# A nanobody against a Bacillota PTS EIIA domain

The target, a PTS EIIA type-1 domain-containing protein from Bacillota: MFKFFRRNKSRDILAPMMGKIINIENVPDEVFSQKMVGDGIAIEPTDGIAVAPCDGKIIQIFPTNHAIGIETEEGLQILIHIGIDTVELKGEGFKSYVNKGDYVKAGDKLLEVDLEYLKKNGKSIISPIVITNMELVDSLNKMKGYVKAFSDSIMKINLKAK

The starting nanobody: QVQLVESGGGVVQTGDSLMLSCTVSGHIPRPKHAGWFRQTPRKQREFVAAINASGDGAIYGNSVKGRFTVSRDNAKNMVYLRMNSLKPEDTAVYFCAVLGNISFDLRDPDFWDYWGQGTQVTVSS

In silico complex, binder last:
Amino acid sequence: MFKFFRRNKSRDILAPMMGKIINIENVPDEVFSQKMVGDGIAIEPTDGIAVAPCDGKIIQIFPTNHAIGIETEEGLQILIHIGIDTVELKGEGFKSYVNKGDYVKAGDKLLEVDLEYLKKNGKSIISPIVITNMELVDSLNKMKGYVKAFSDSIMKINLKAK
Amino acid sequence: QVQLVESGGGVVQTGDSLMLSCTVSGHIPRPKHAGWFRQTPRKQREFVAAINASGDGAIYGNSVKGRFTVSRDNAKNMVYLRMNSLKPEDTAVYFCAVLGNISFDLRDPDFWDYWGQGTQVTVSS
Repeated sequence: MFKFFRRNKSRDILAPMMGKIINIENVPDEVFSQKMVGDGIAIEPTDGIAVAPCDGKIIQIFPTNHAIGIETEEGLQILIHIGIDTVELKGEGFKSYVNKGDYVKAGDKLLEVDLEYLKKNGKSIISPIVITNMELVDSLNKMKGYVKAFSDSIMKINLKAK
Repeated sequence: QVQLVESGGGVVQTGDSLMLSCTVSGHIPRPKHAGWFRQTPRKQREFVAAINASGDGAIYGNSVKGRFTVSRDNAKNMVYLRMNSLKPEDTAVYFCAVLGNISFDLRDPDFWDYWGQGTQVTVSS
């Protein structure tokens, strides 16, 4: 019994941005809303600062800086995607503070985005946060409502036993 | 060392149904999404459908939405495309593909990593 307790890890995923949680199914892009990338939530942000939602390694930064992948110690992979169709902006309005291979702690600054620039260019600011390797996940509890970056949890994950 | 082998193509009549199968073998990196594309001789590959690794999410090309269904059986390493209400415009070589990297532009063939050899579907008037 105590071994089982030690092997079943609960993981909090913190809000990477301040804003309102949106159900993934309501994201205005079928790739996300049909969970083609993974399962999770989205945030409609109120500011353009994105921070690490958990401790981990940066495994991917897209050349246009609109999306970052983080892998936890357990191998859980989390993607933060800022806005919808924002790759089409070709990096304009985005600034990265990290590189692929960097180790980060929850709360470390990752990206900055000019939300008004996205809106002016007709882009949704709704930003998916998804687990891309759901096969590691035993259960996923999604939060709702308004969240503050770093301070509030957006998801609780129970990982499958190894 | 990944291999994808399509089967189930053939000649059918307008309005018929057909099911394509794709056998997937070898080690496939995450995310392991599967998809179907089609190509006619003078055109680039057209997106038909994609399905996520678990099989519970799918997206479709506009010209086939409502008529085609993608599915998978992960225990058998099989991906399927059920094609209903076939039209002459559906005549093409159909390719199975698997995604081995995270991508948000699943409709663009250039973002897919592994491809089958294709199977011909011909829909007669």

The site centred on target residues E30 to V37, a short helix running into a loop, with Q60, Q77, L79 and H81 on nearby strands and T132 to E135 alongside. In the starting binder, H33 of CDR1 and N52 and I59 of CDR2 gathered around target M36. CDR3 laid F104 and L106 against hydrophobic surface, while binder K65 and R107 paired with target E30.

Numbering is sequential along each chain and follows no antibody scheme. All structures and binding changes were computed, with nothing measured in the lab. Each design was built from, and compared with, the best so far, called the working design.

## A50->P + I102->N

This variant was predicted to bind more weakly than the starting nanobody. Binder A50 had grazed target M36, and I102 had rested against target T132. The new complex could not be placed reliably. Proline may have disturbed its strand, or asparagine may have suited the T132 contact poorly.

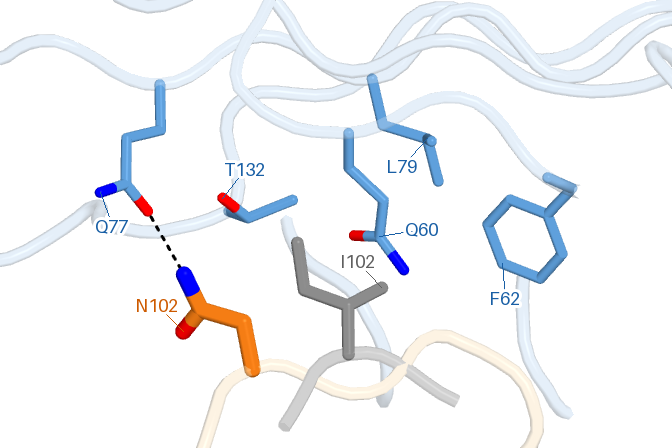
Binder I102->N, with the old side chain in gray, the new in orange, and target Q60, F62, Q77, L79 and T132 in blue. Only one of the repeated predictions is pictured each time, with dashes for its possible hydrogen bonds; the text follows the consensus of the predictions, so the two can differ.

## N52->D + R107->G

These replacements in CDR2 and CDR3 weakened predicted binding. Binder N52 had hydrogen-bonded to the backbone of target K35, and R107 had formed a salt bridge with target E30. No dependable pose emerged, but an aspartate side chain lacks the amide's hydrogen-bond donor and glycine cannot make the ion pair, so either could have been responsible.

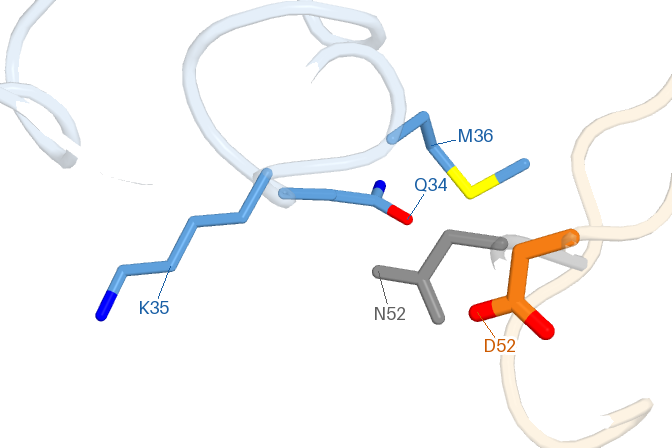
Binder N52->D beside target Q34, K35 and M36.

## N52->Y + I59->T

Placed in the working design, this pair shifted modelled binding unfavorably. Both original binder residues had lain against target M36, with I59 also reaching target E30 and Q34. The variant's position was uncertain, leaving crowding by tyrosine and poorer packing by threonine as possibilities.

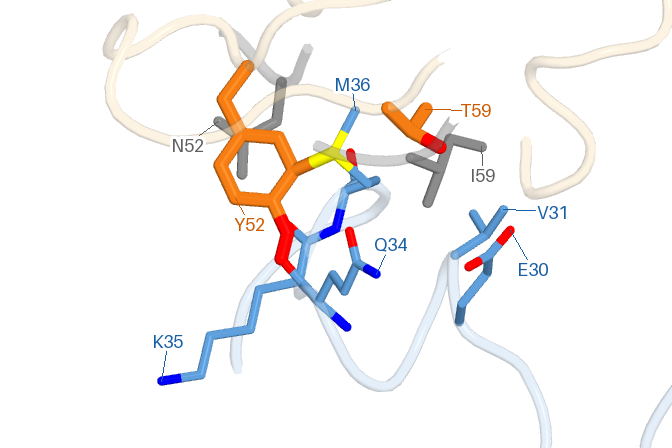
Binder N52->Y + I59->T with target E30, V31, Q34, K35 and M36.

## I59->T

For this replacement alone, the prediction was again weakened binding. Threonine keeps isoleucine's branching but is shorter and more polar. Its contacts could not be read with confidence, though the result suggests that the hydrocarbon of binder I59 mattered against target E30, Q34 and M36.

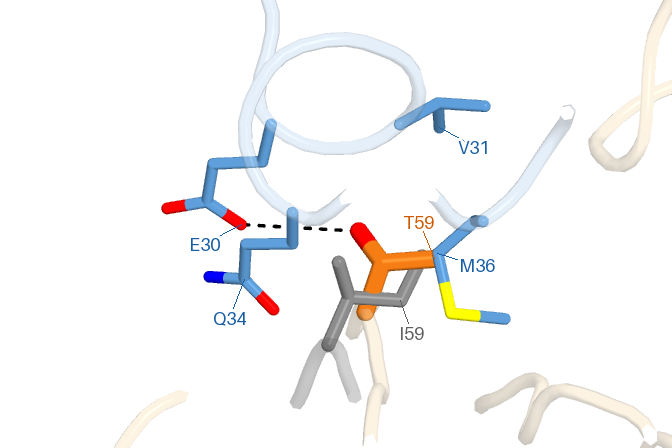
Binder I59->T near target E30, V31, Q34 and M36.

## I51->E

The I51->E variant was a weaker predicted binder than the working design. Binder I51 had only brushed target M36, and the variant had no trustworthy pose, so contacts do not explain the loss. This position usually faces the nanobody core, where a charge might unsettle CDR2.

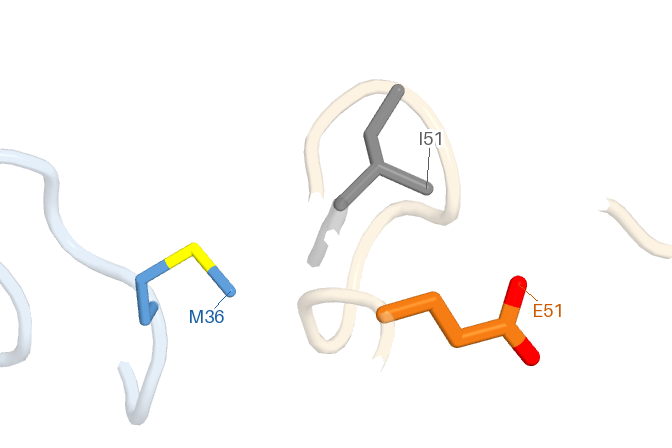
Binder I51->E with target M36.

## G57->W + F104->Y + L106->A + R107->K

Together, these loop replacements reduced computed binding. Binder G57 had been a marginal contact, but F104 had sat among target F32, V37, F62, A67, L79 and H81. Binder L106 had covered target V31 and M36, and R107 had paired with target E30. With so much altered and the docking unresolved, no single replacement could be blamed.

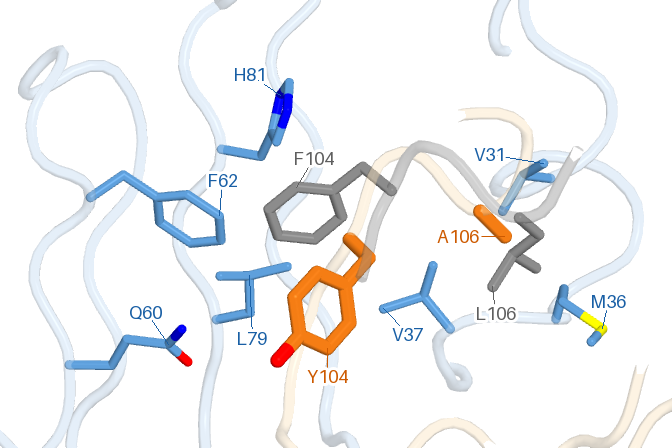
Binder F104->Y + L106->A among target V31, M36, V37, Q60, F62, L79 and H81.

## N52->L + I59->T

Introducing this pair moved predicted binding downward. Leucine at binder position 52 is close to asparagine in size, but its side chain cannot hydrogen-bond to the target backbone. Its own cost remained unknown, since I59->T was already unfavorable and the complex had no reliable geometry.

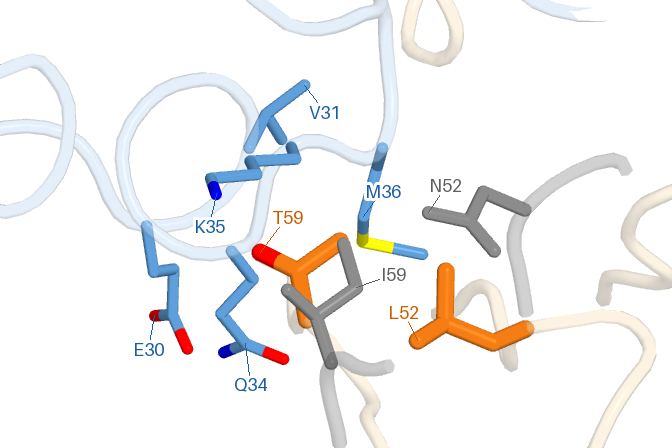
Binder N52->L + I59->T beside target E30, V31, Q34, K35 and M36.

## R30->Y + I59->Y

The prediction here was weaker binding, so the starting nanobody remained the working design. Binder R30 had leaned on target N133 and formed a salt bridge with E135. Tyrosine removed that charge, while a ring at binder position 59 may have fitted poorly beside target M36. The pose was too uncertain to distinguish these explanations.

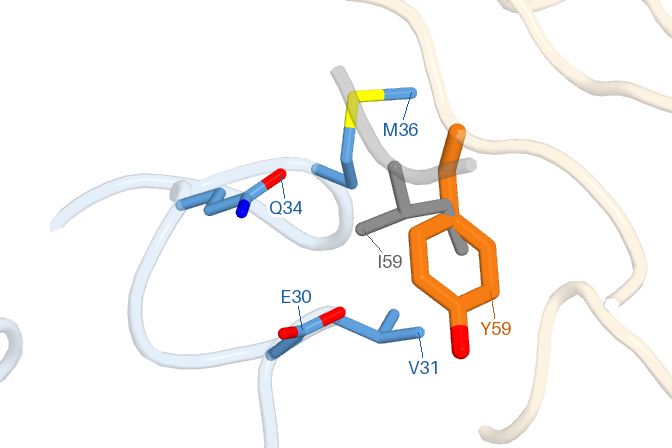
Binder I59->Y with target E30, V31, Q34 and M36.

## H33->N + F104->T

This variant was predicted to be a far stronger binder and became the working design. Binder N33 kept histidine's hydrogen bond to the backbone of target M36 but gave up its packing there. Of the broad contacts made by binder F104, T104 retained only target F32. Meanwhile, binder N52 gained a hydrogen bond to the backbone of target Q34.

Losing so much aromatic contact would ordinarily look costly. Perhaps the smaller residues let the binder settle more closely onto the target loop, although neither replacement was tested alone.

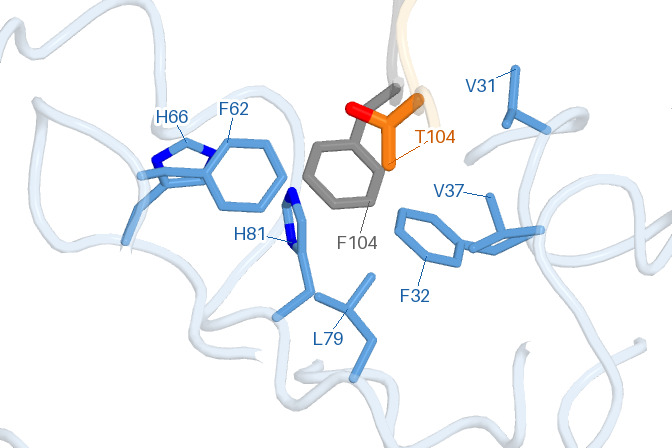
Binder F104->T among target V31, F32, V37, F62, H66, L79 and H81.

## D105->E

This CDR3 replacement strengthened modelled binding and was carried forward. Binder D105 had made no consistent target contact, whereas E105 just reached target V87. Glutamate carries the same charge one methylene farther out, but so faint a contact hardly explains the gain.

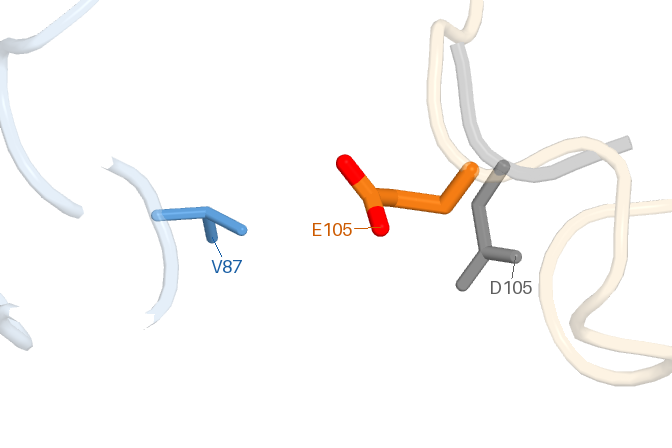
Binder D105->E near target V87.

## N33->I + A50->F + N52->K + A58->R

In the working design, this set shifted predicted binding sharply for the worse. Binder I33 lost the hydrogen bond to the target M36 backbone, while K52 preserved the bond to target K35 and the packing against M36. Binder F50 and R58 remained glancing contacts.

Elsewhere, binder I59 gained target V31, and binder I102 gained Q77 and the target's own I59. However, binder R30 lost its packing against target E135, as did L106 against target M36. Added bulk and the missing hydrogen bond may have reseated the interface.

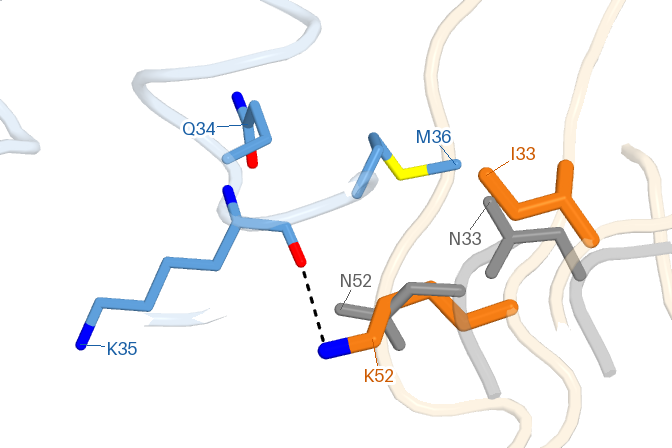
Binder N33->I + N52->K beside target Q34, K35 and M36.

## R30->M + G57->R + A58->K + R107->W

The computed verdict on this combination was weakened binding. Binder M30 lost the salt bridge to target E135, and W107 traded the one to target E30 for packing against E30 and V31. Binder R57 brought a positive charge beside target K35, K58 merely skimmed target M36, and N52 lost its bond to the K35 backbone. Poorer electrostatics plausibly outweighed new hydrogen bonds from binder I102 and T104 to target Q60 and H81, respectively.

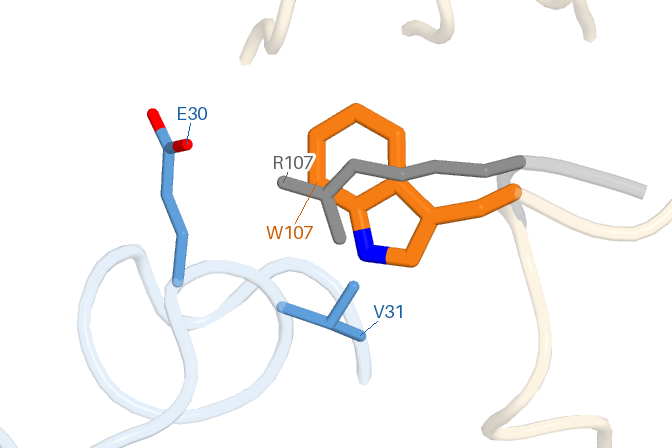
Binder R107->W with target E30 and V31.

## K32->R + A58->S + G100->V + I102->V

This variant was a stronger predicted binder, and all four replacements entered the working design. Binder S58 now hydrogen-bonded through its backbone to target Q34, and V102 kept the contact with target T132. Binder R30 gained a hydrogen bond to target Q77. Neither R32 nor V100 of the binder touched the target consistently, so any contribution from them was probably indirect, perhaps through loop shape. The gain could not be assigned to one replacement.

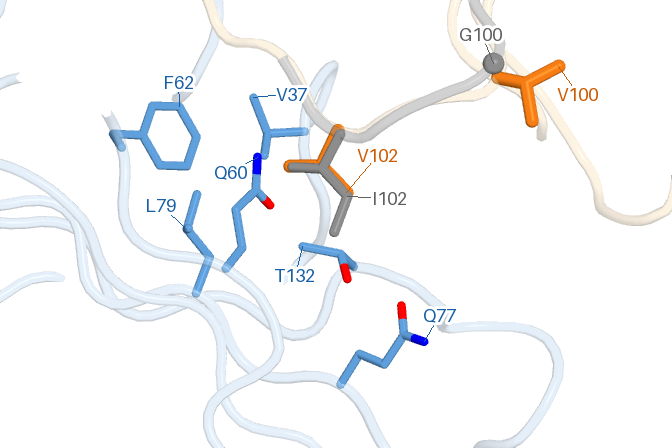
Binder G100->V + I102->V with target V37, Q60, F62, Q77, L79 and T132.

## R30->T + G57->I + V102->S + R107->H

These replacements across the three CDRs greatly weakened predicted binding. Binder T30 lost arginine's hydrogen bonds to target Q77 and the T132 backbone, and H107 only grazed target E30 and V31, without the salt bridge. Binder I57 pressed against target K35 and M36, while the hydrogen bonds from binder N33 to M36 and from binder N52 and S58 to target Q34 disappeared.

The backbone of binder S102 did bond to target Q60, and T104 gained target V37 and H81. Those additions apparently could not offset the losses.

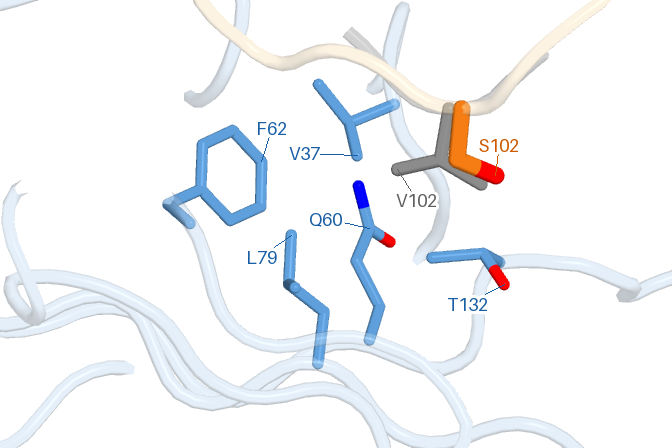
Binder V102->S near target V37, Q60, F62, L79 and T132.

## N52->Q

Placed in the working design, N52->Q lowered expected binding. Binder Q52 still bonded to the backbone of target K35 and lay against M36, but the hydrogen bonds to target Q34 from both this position and binder S58 were gone. Since the amide was conserved, the extra methylene probably spoiled the fit to the loop.

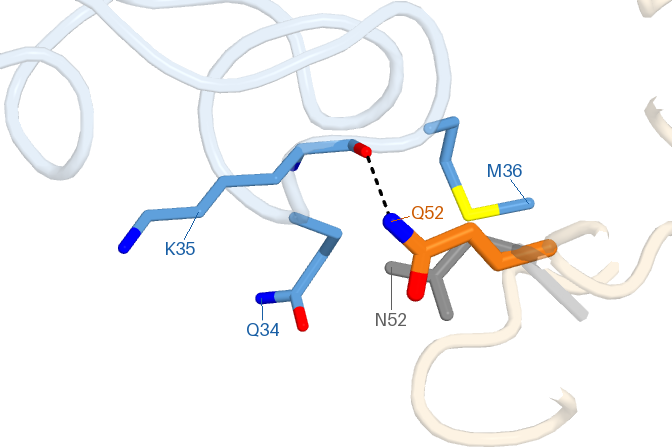
Binder N52->Q beside target Q34, K35 and M36.

## I51->N

The prediction for I51->N was essentially unchanged binding, and it was not kept. Like isoleucine, binder N51 scarcely met target M36. Target Q77 switched its hydrogen bond from binder R30 to R32, and binder S58 lost its bond to target Q34, suggesting that this bond was dispensable. The contrast with I51->E could reflect charge, though the two were tested in different backgrounds.

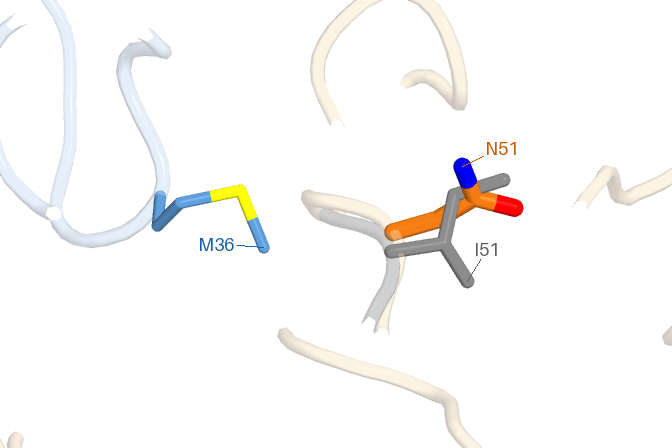
Binder I51->N with target M36.

## I59->R

The I59->R variant was predicted to bind far more weakly than the working design. Binder R59 formed a salt bridge with target E30 and lay against V31 and M36, but no longer against Q34. Binder R107 lost its own bridge to E30, L106 lost target V31, and S58 lost its bond to Q34. The new arginine seems to have competed with its neighbors for surface they already occupied.

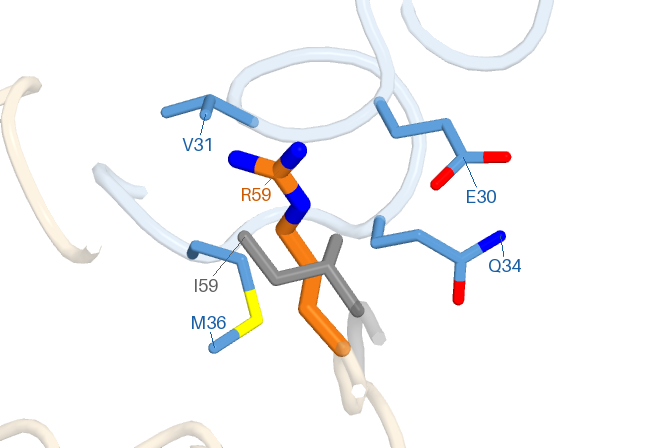
Binder I59->R among target E30, V31, Q34 and M36.

## L106->V

This CDR3 replacement left modelled binding about where it was, and leucine was retained. Binder V106 covered target V31 and M36 as L106 had, so a shorter aliphatic side chain appeared sufficient.

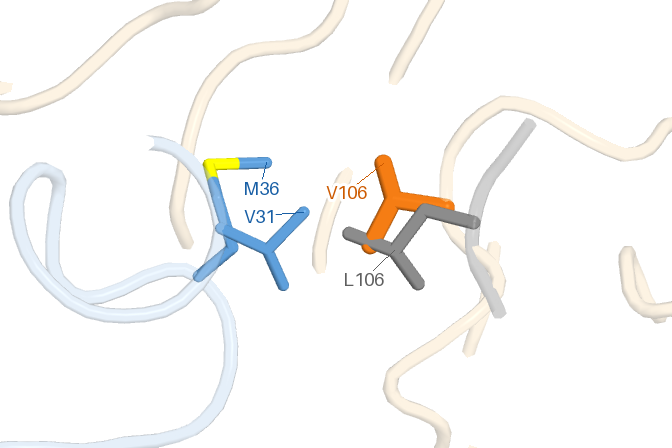
Binder L106->V against target V31 and M36.

## The final design

The best design carried K32->R + H33->N + A58->S + G100->V + I102->V + F104->T + D105->E. It was predicted to bind far better than the starting nanobody, with a confidently modelled interface.

Its sequence: QVQLVESGGGVVQTGDSLMLSCTVSGHIPRPRNAGWFRQTPRKQREFVAAINASGDGSIYGNSVKGRFTVSRDNAKNMVYLRMNSLKPEDTAVYFCAVLVNVSTELRDPDFWDYWGQGTQVTVSS

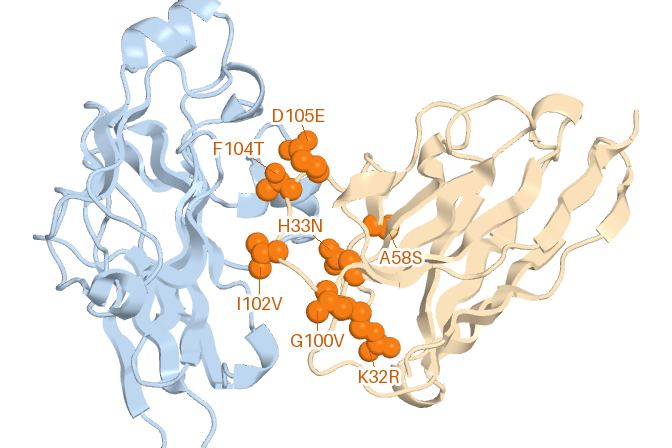
The whole final complex, with the target in pale blue, the binder in pale orange, and side chains differing from the start as orange spheres.

## What this target wants from a binder

The predictions favor compact polar side chains that hydrogen-bond to the backbone of target Q34, K35 and M36. Asparagines at binder positions 33 and 52 did this, and at 52 even glutamine fell short. Beside them, the favored packing is aliphatic: isoleucine at binder 59 against target E30, Q34 and M36, and leucine or valine at binder 106 against target V31 and M36. Binder V102 and T104 sufficed against target T132 and F32, respectively, with no need for an aromatic at 104. At binder 105, glutamate was preferred to aspartate.

Around this core, the best model paired binder K65 and R107 with target E30, and binder R30 with target Q77 and the T132 backbone. Every design that replaced either arginine fared worse, although always alongside other replacements.

The predictions argue against threonine or arginine at binder 59, glutamate at 51 and, less certainly, bulky residues at 57. They also discourage gaining new contacts at the expense of the backbone hydrogen bonds around target M36 or the salt bridge between binder R107 and target E30.